Scientist: The target is an endonuclease domain-containing protein from an unclassified Mesorhizobium: MRGAIEGLHARKQAPIGPYVADFVLHEKNLVIEVDGEHHFTPEQMEKDRTRDAWFGRQGYRVLRFSTGGLANSFDGCIEEILGEVGVM

The starting minibinder is: MADFKEIKKKYKERMKPLVAYYKANPDPKAEVFFLKDMISLAFDFFEEAIKAAAAGGGSRESRKEMKKAVREAFREFREEFKEFRKARKKQ

Backbone model:
Amino acid sequence: MRGAIEGLHARKQAPIGPYVADFVLHEKNLVIEVDGEHHFTPEQMEKDRTRDAWFGRQGYRVLRFSTGGLANSFDGCIEEILGEVGVM
Amino acid sequence: MADFKEIKKKYKERMKPLVAYYKANPDPKAEVFFLKDMISLAFDFFEEAIKAAAAGGGSRESRKEMKKAVREAFREFREEFKEFRKARKKQ
Repeated sequence: MRGAIEGLHARKQAPIGPYVADFVLHEKNLVIEVDGEHHFTPEQMEKDRTRDAWFGRQGYRVLRFSTGGLANSFDGCIEEILGEVGVM
Repeated sequence: MADFKEIKKKYKERMKPLVAYYKANPDPKAEVFFLKDMISLAFDFFEEAIKAAAAGGGSRESRKEMKKAVREAFREFREEFKEFRKARKKQ
């Protein structure tokens, strides 16, 4: 029984299938991932693509933010999250 | 009308010790944790703001005010984070 009365119920470091998500809002089918500055090796990018595709097949939308993107537009990233959770 | 100014003030106060902690602990790896902690704080803000907007009738005006409060609160963080990144790169 999910989301009958409660708000976002954001979970941190949440196991979902074979993966651990940085944040998840199960009731909104939303996964949020934050990638560090040195995350972008070809191997890690391939693993991210496979992981995100798997989440998509399970019905989750994935919002992935780099630390650079968050540094340049944190308020914009927060607004994007707010829009995805249906407050907008 | 929902009172997003009070909620914004509360979360700006909660930001202060968090910002101070990361600025005092200049670890290159801390950047990711700093941002994750801020996102976690933003979710707490969302929970309270959504509840306040719903209590006010869930109007378009209430949602617009909530969005403005979010932008204003986290715009100040953007400048703080830029300063943190500059200090970290000197390490």

Colleague: All structures and binding effects here come from evaluating computer-modelled interfaces, not from measurement.

Scientist: True or false: in the first trial, F to R at position 81 of the binder would boost affinity.

Colleague: False; predicted affinity goes down. F81, on the binder's third helix, rests against target A71, whereas arginine lies against target F74. Binder M66 also loses target V87. A charged side chain probably suits this nonpolar patch less well than a ring. The starting design remains the current lead.

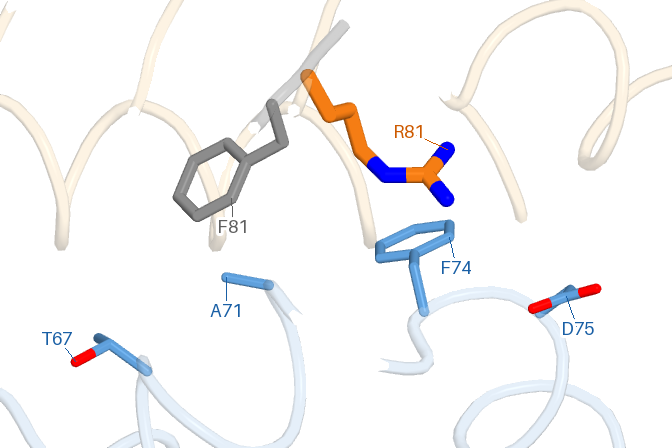
F to R at position 81, with the old side chain gray, the new one orange, and target T67, A71, F74 and D75 blue. Dashes in these pictures mark polar contacts in a single prediction; the text counts only contacts that most of the models share.

Scientist: Rank F to N at position 43 against the current lead: which binds more strongly?

Colleague: The current lead, by a wide predicted margin. F43, on the second helix, sits among target L8, A10, F23, L25, I32 and I81. With asparagine, the binder has no reliable placement on the target, which suggests that a small polar group cannot fill this hydrophobic pocket.

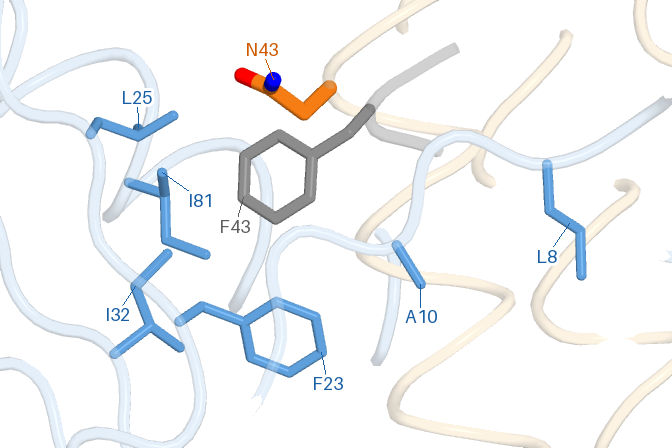
F to N at position 43, with target L8, A10, F23, L25, I32 and I81.

Scientist: Does F to Y at position 74 leave less affinity than the current lead has?

Colleague: Yes, it is predicted to retain less. Binder F74 meets the target's own F74, while tyrosine lies against target D75 and I78. Binder I50 gains target I5, but binder F46 and M66 lose target L8 and V87, respectively. The added hydroxyl may draw the ring away from its aromatic partner.

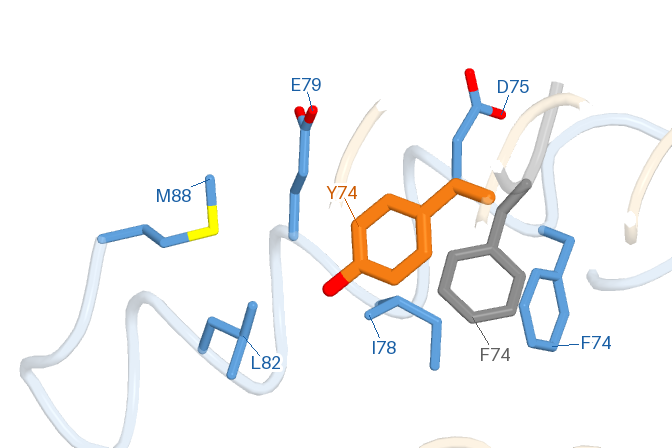
F to Y at position 74, with target F74, D75 and I78.

Scientist: Any binding benefit from F to N at position 43 together with R to A at position 85?

Colleague: None; the pair is a large predicted liability, with no dependable bound arrangement. It removes both the pocket-filling ring and binder R85's salt bridge to target E37. The asparagine is very damaging alone, so this trial says little about the alanine.

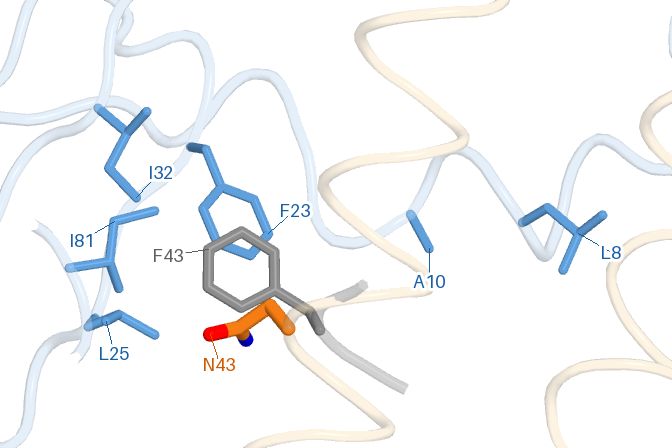
F to N at position 43, with target L8, F23, I32 and I81.

Scientist: Is R to S at position 63 expected to keep, gain or lose binding?

Colleague: It is expected to keep it. Binder R63 only grazes target V87, and serine has no lasting contact, so there seems little to lose here. The bridge from binder R85 to target E37 also disappears, without evident cost. The mutation is not carried forward.

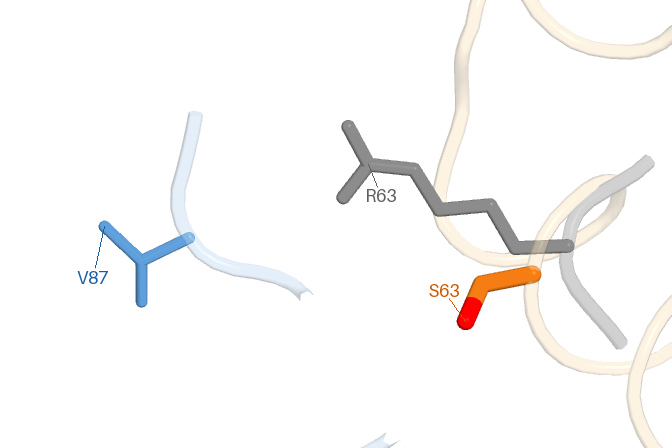
R to S at position 63, with target V87.

Scientist: E to D at position 31 plus R to H at position 63 would impair recognition of the target. True?

Colleague: True, modelled recognition is impaired. Binder E31 sits near the like charge of target E37, while the shorter aspartate just brushes target T67. Histidine finds no steady partner. Binder F43, E47 and M66 lose target F23, L8 and V87, respectively. Those losses may explain the result, though neither mutation can be singled out.

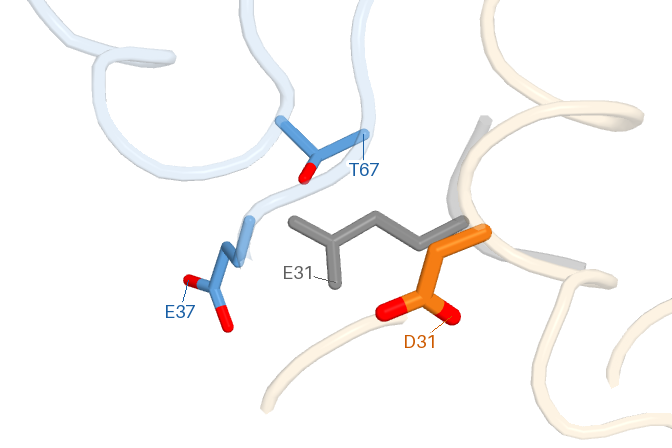
E to D at position 31, with target E37 and T67.

Scientist: True or false: L to V at position 35 with R to K at position 85 would raise affinity.

Colleague: False; computed affinity falls. Valine keeps leucine's contacts with target T67 and L70 and adds V34, but lysine only skims target T67 and G68, without arginine's salt bridge. Elsewhere, gains include a hydrogen bond from binder E31 to target T67, while binder I39 loses target L70 and binder F43 loses target F23. The new contacts apparently fail to offset the lost ones.

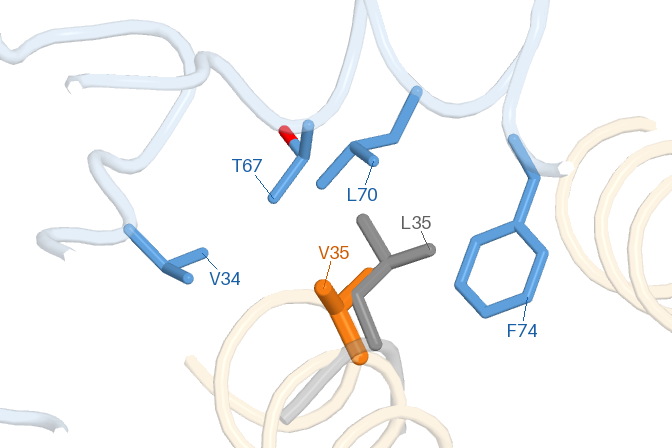
L to V at position 35, with target V34, T67 and L70.

Scientist: Which binds more strongly, the current lead or R to A at position 85 alone?

Colleague: The current lead is predicted to. Alanine gives up the salt bridge to target E37 and scarcely reaches target A71. The binder shifts, gaining contacts with target H9, I5 and F74 and losing others with L8 and V87. Arginine may help position the binder, though probably not through the bridge alone, which vanishes harmlessly in the serine trial.

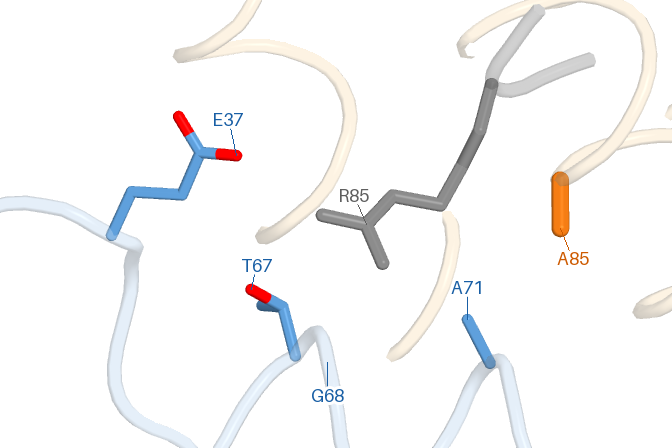
R to A at position 85, with target E37, T67, G68 and A71.

Scientist: Does the binder retain less affinity with E to D at position 31 and I to K at position 39?

Colleague: Yes, far less in the prediction, and no trustworthy complex emerges. Binder I39 nestles among target F23, L70 and F74, where burying a lysine's charge would be costly. That is a plausible cause, but the aspartate's share is not isolated.

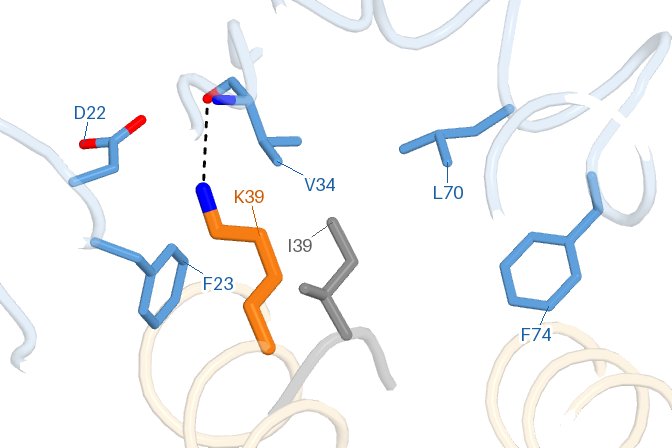
I to K at position 39, with target F23, L70 and F74.

Scientist: Any benefit from R to I at position 75?

Colleague: No predicted benefit, and no harm. Binder R75 has no stable target contact, and isoleucine only brushes target D75. Binder R78 gains a hydrogen bond to the backbone of target N72, to no apparent advantage. The starting design is still the current lead.

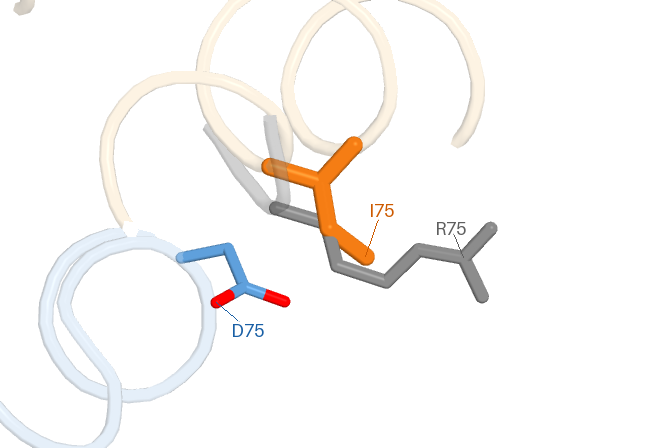
R to I at position 75, with target D75.

Scientist: Would F to A at position 43 with R to W at position 85 keep, gain or lose binding?

Colleague: It is expected to lose a great deal. There is no credible docked structure, so the tryptophan's contacts cannot be judged. Alanine would leave the target pocket around F23 and I32 largely empty, consistent with the asparagine result, although position 85 may contribute.

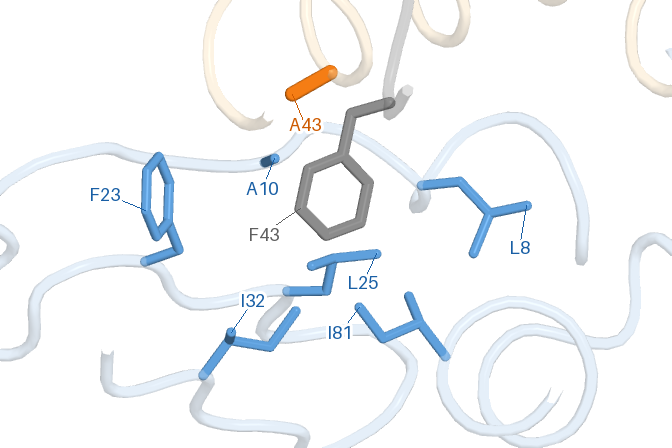
F to A at position 43, with target L8, F23, I32 and I81.

Scientist: V to L at position 32 plus F to M at position 46 would impair recognition. True?

Colleague: Not true; predicted recognition improves, and this becomes the current lead. Valine contacts only target T67, whereas the longer leucine also reaches V34 and G36. Methionine keeps target L8 and L82, trading I78 and I81 for V87 and M88. Binder I39 gains target I78 and binder A42 gains target F74, though binder F43 loses target F23 and L25. Extra reach and flexibility may improve the fit, but the credit belongs to the pair.

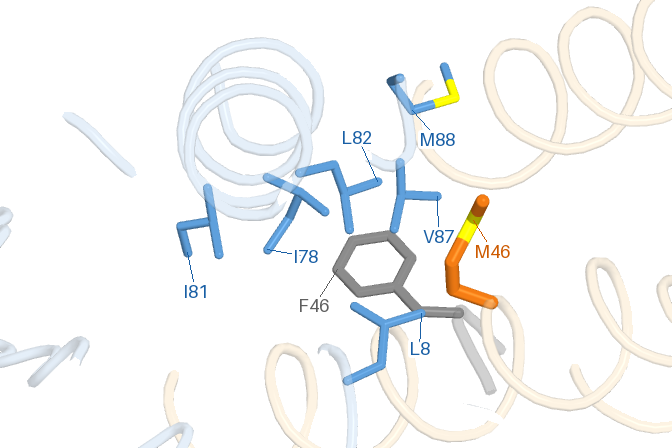
F to M at position 46, with target L8, I78, I81, L82, V87 and M88.

Scientist: True or false: adding E to N at position 47 and I to L at position 50 would boost affinity.

Colleague: True, predicted affinity rises, and both are carried forward. Binder E47 leans on target I5, while asparagine rests on target L8 and hydrogen-bonds to its backbone. Binder I50 contacts target I5 and V87, while leucine only skims G7 and V87. Binder K51 also leaves target I5. A neutral amide pairing with the backbone may outweigh the lighter packing, although the mutations are not separated.

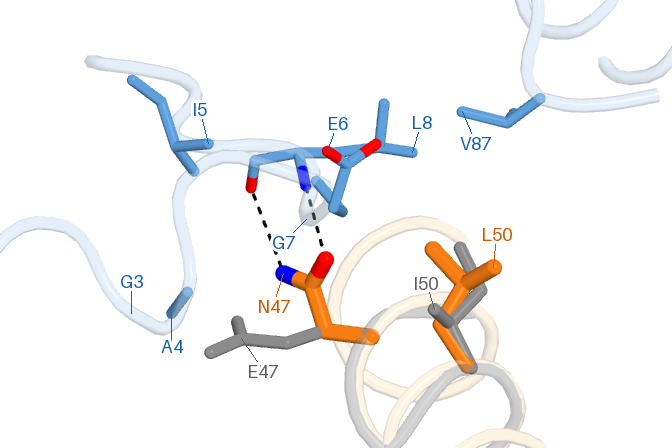
E to N at position 47 and I to L at position 50, with target I5, G7, L8 and V87.

Scientist: Rank M to L at position 38 against the current lead.

Colleague: The current lead binds more strongly in the model. Both side chains lie against target F74, and binder R75 loses its contact with target D75. Branched leucine may fit the ring less comfortably than flexible methionine, but the contacts do not clearly explain the drop.

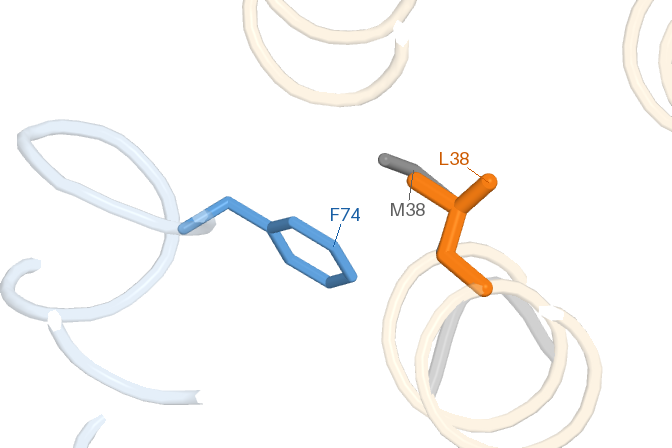
M to L at position 38, with target F74.

Scientist: Does L to N at position 32 with R to A at position 85 retain less affinity?

Colleague: Yes, computed affinity is lower. Asparagine hydrogen-bonds to the backbone of target V34 but gives up leucine's packing against V34, G36 and T67. Binder R85 now rests on target A71, a contact alanine loses. Since that alanine also hurts the starting design, the asparagine's own effect is uncertain.

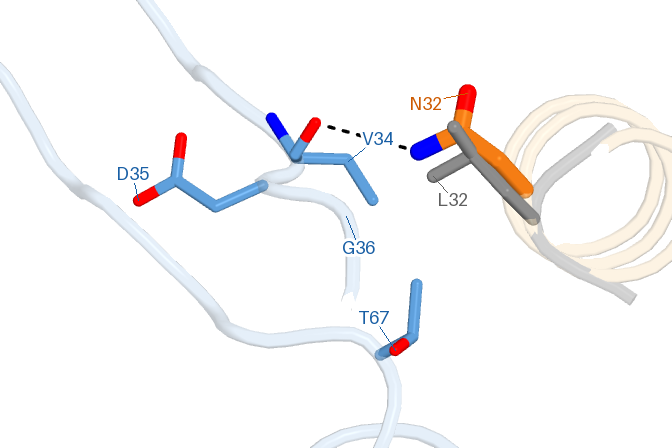
L to N at position 32, with target V34, G36 and T67.

Scientist: Any binding benefit from F to Q at position 77?

Colleague: Yes, a predicted benefit, making this the current lead. Glutamine lies against target F74 as phenylalanine does, and binder M46 and L50 both gain packing with target V87. A slimmer, more polar side chain may let the binder settle better elsewhere along the interface.

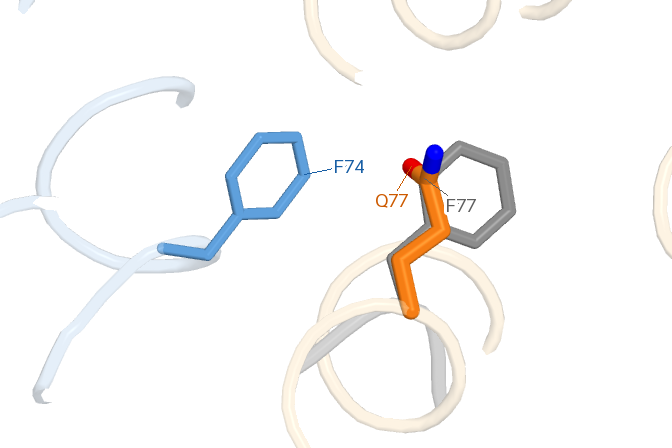
F to Q at position 77, with target F74.

Scientist: Should I expect I to L at position 39 with K to I at position 67 to keep, gain or lose binding?

Colleague: Expect a large loss. Leucine keeps target F23 and F74 but drops L70 and I78. At position 67, isoleucine keeps lysine's contact with target M88 and adds V87, while binder M46 loses both. Binder S40 and F43 gain contacts, apparently too little to compensate. Poorer hydrophobic packing is a plausible cause, and either mutation could contribute.

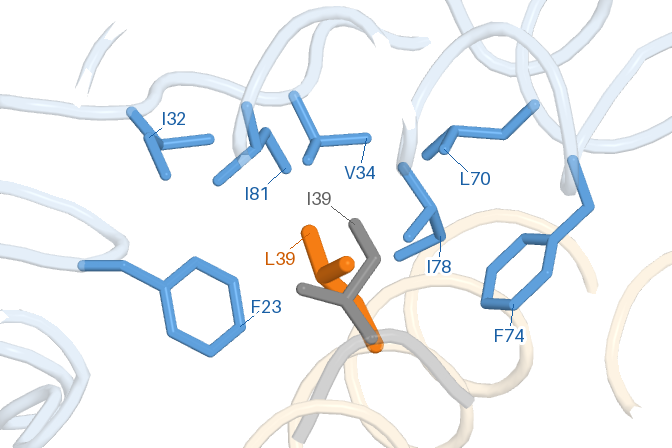
I to L at position 39, with target F23, L70, F74 and I78.

Scientist: F to L at position 43 would impair recognition. True?

Colleague: True, predicted recognition suffers. In the current lead, the ring sits snugly against target A10, F23, I32 and I81. Leucine makes only glancing contact with target L8, A10, I32, I81 and L82, and binder R63 loses its hydrogen bond to the backbone of target V87. The pocket seems to need bulk as well as hydrophobicity.

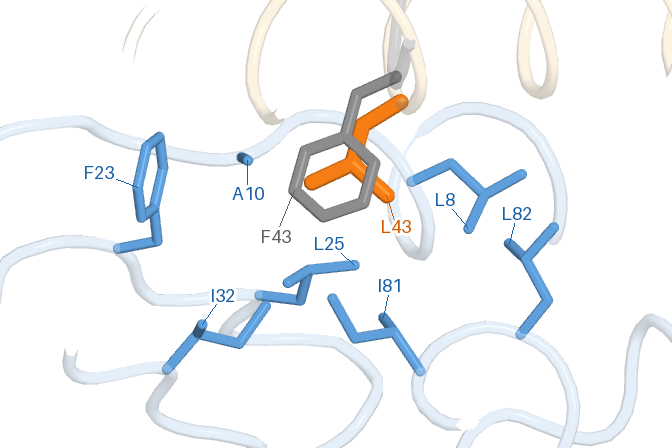
F to L at position 43, with target A10, F23, I32 and I81.

Scientist: True or false: M to L at position 38 with K to I at position 67 would increase affinity.

Colleague: False; predicted affinity falls sharply. Position 38 still meets target F74, and position 67 still meets target M88. Despite gains at target L25 and I5, binder I39, F43 and M46 lose target I78, F23 and V87, respectively. Both trials containing I67 fare very badly, and L38 alone costs an earlier lead less. That casts suspicion on the isoleucine, though it is never tried alone.

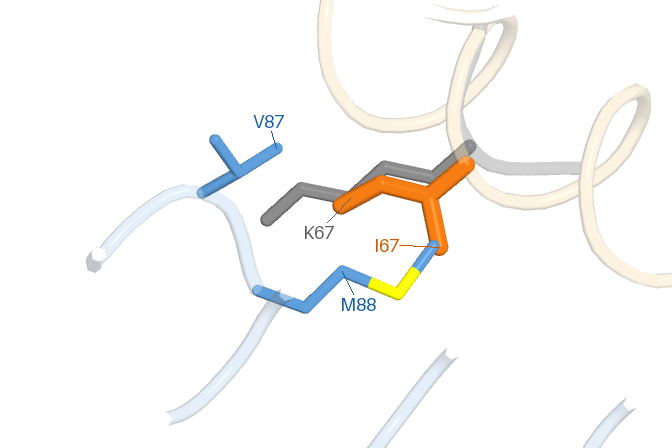
K to I at position 67, with target V87 and M88.

Scientist: Which design is best overall?

Colleague: The one carrying V to L at position 32, F to M at position 46, E to N at position 47, I to L at position 50 and F to Q at position 77. It is predicted to bind far better than the start, with a confidently modelled interface: MADFKEIKKKYKERMKPLVAYYKANPDPKAELFFLKDMISLAFDFMNEALKAAAAGGGSRESRKEMKKAVREAFREQREEFKEFRKARKKQ

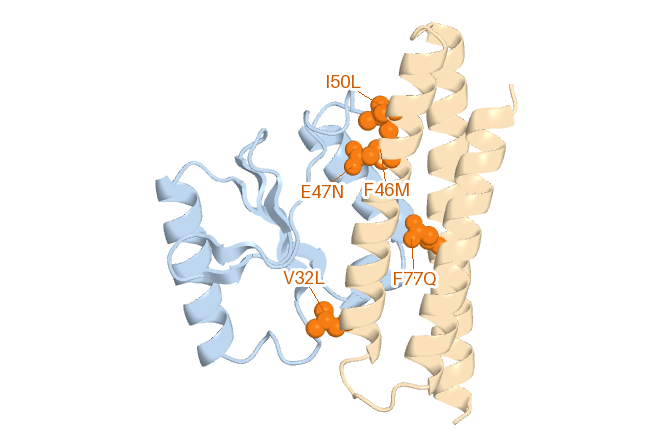
The final complex, with the target pale blue, the binder pale orange and the side chains that differ from the start as orange spheres.

Scientist: What does this target want from a binder?

Colleague: The predictions favor a hydrophobic face on the binder's second helix. F43 fills the pocket lined by target A10, F23, I32 and I81, I39 spans target F23, L70, F74 and I78, and M38 lies against target F74. They also favor two pairs: L32 with flexible M46, reaching target V34 and M88 respectively, and N47 with L50, offering an amide to the backbone of target L8 and a nonpolar contact to V87.

On the third helix, they favor phenylalanine at binder positions 74 and 81, glutamine at 77, arginine at 85 and probably lysine at 67. In the final model, binder K36, R71 and R78 form salt bridges with target D22, E79 and D75, though no trial tests them. Binder positions 63 and 75 look tolerant in the starting design.

The predictions argue most firmly against a small side chain at binder position 43, where even leucine falls short. They also disfavor leucine at 38, tyrosine at 74, arginine at 81 and alanine at 85 and, on paired evidence only, lysine or leucine at 39 and isoleucine at 67.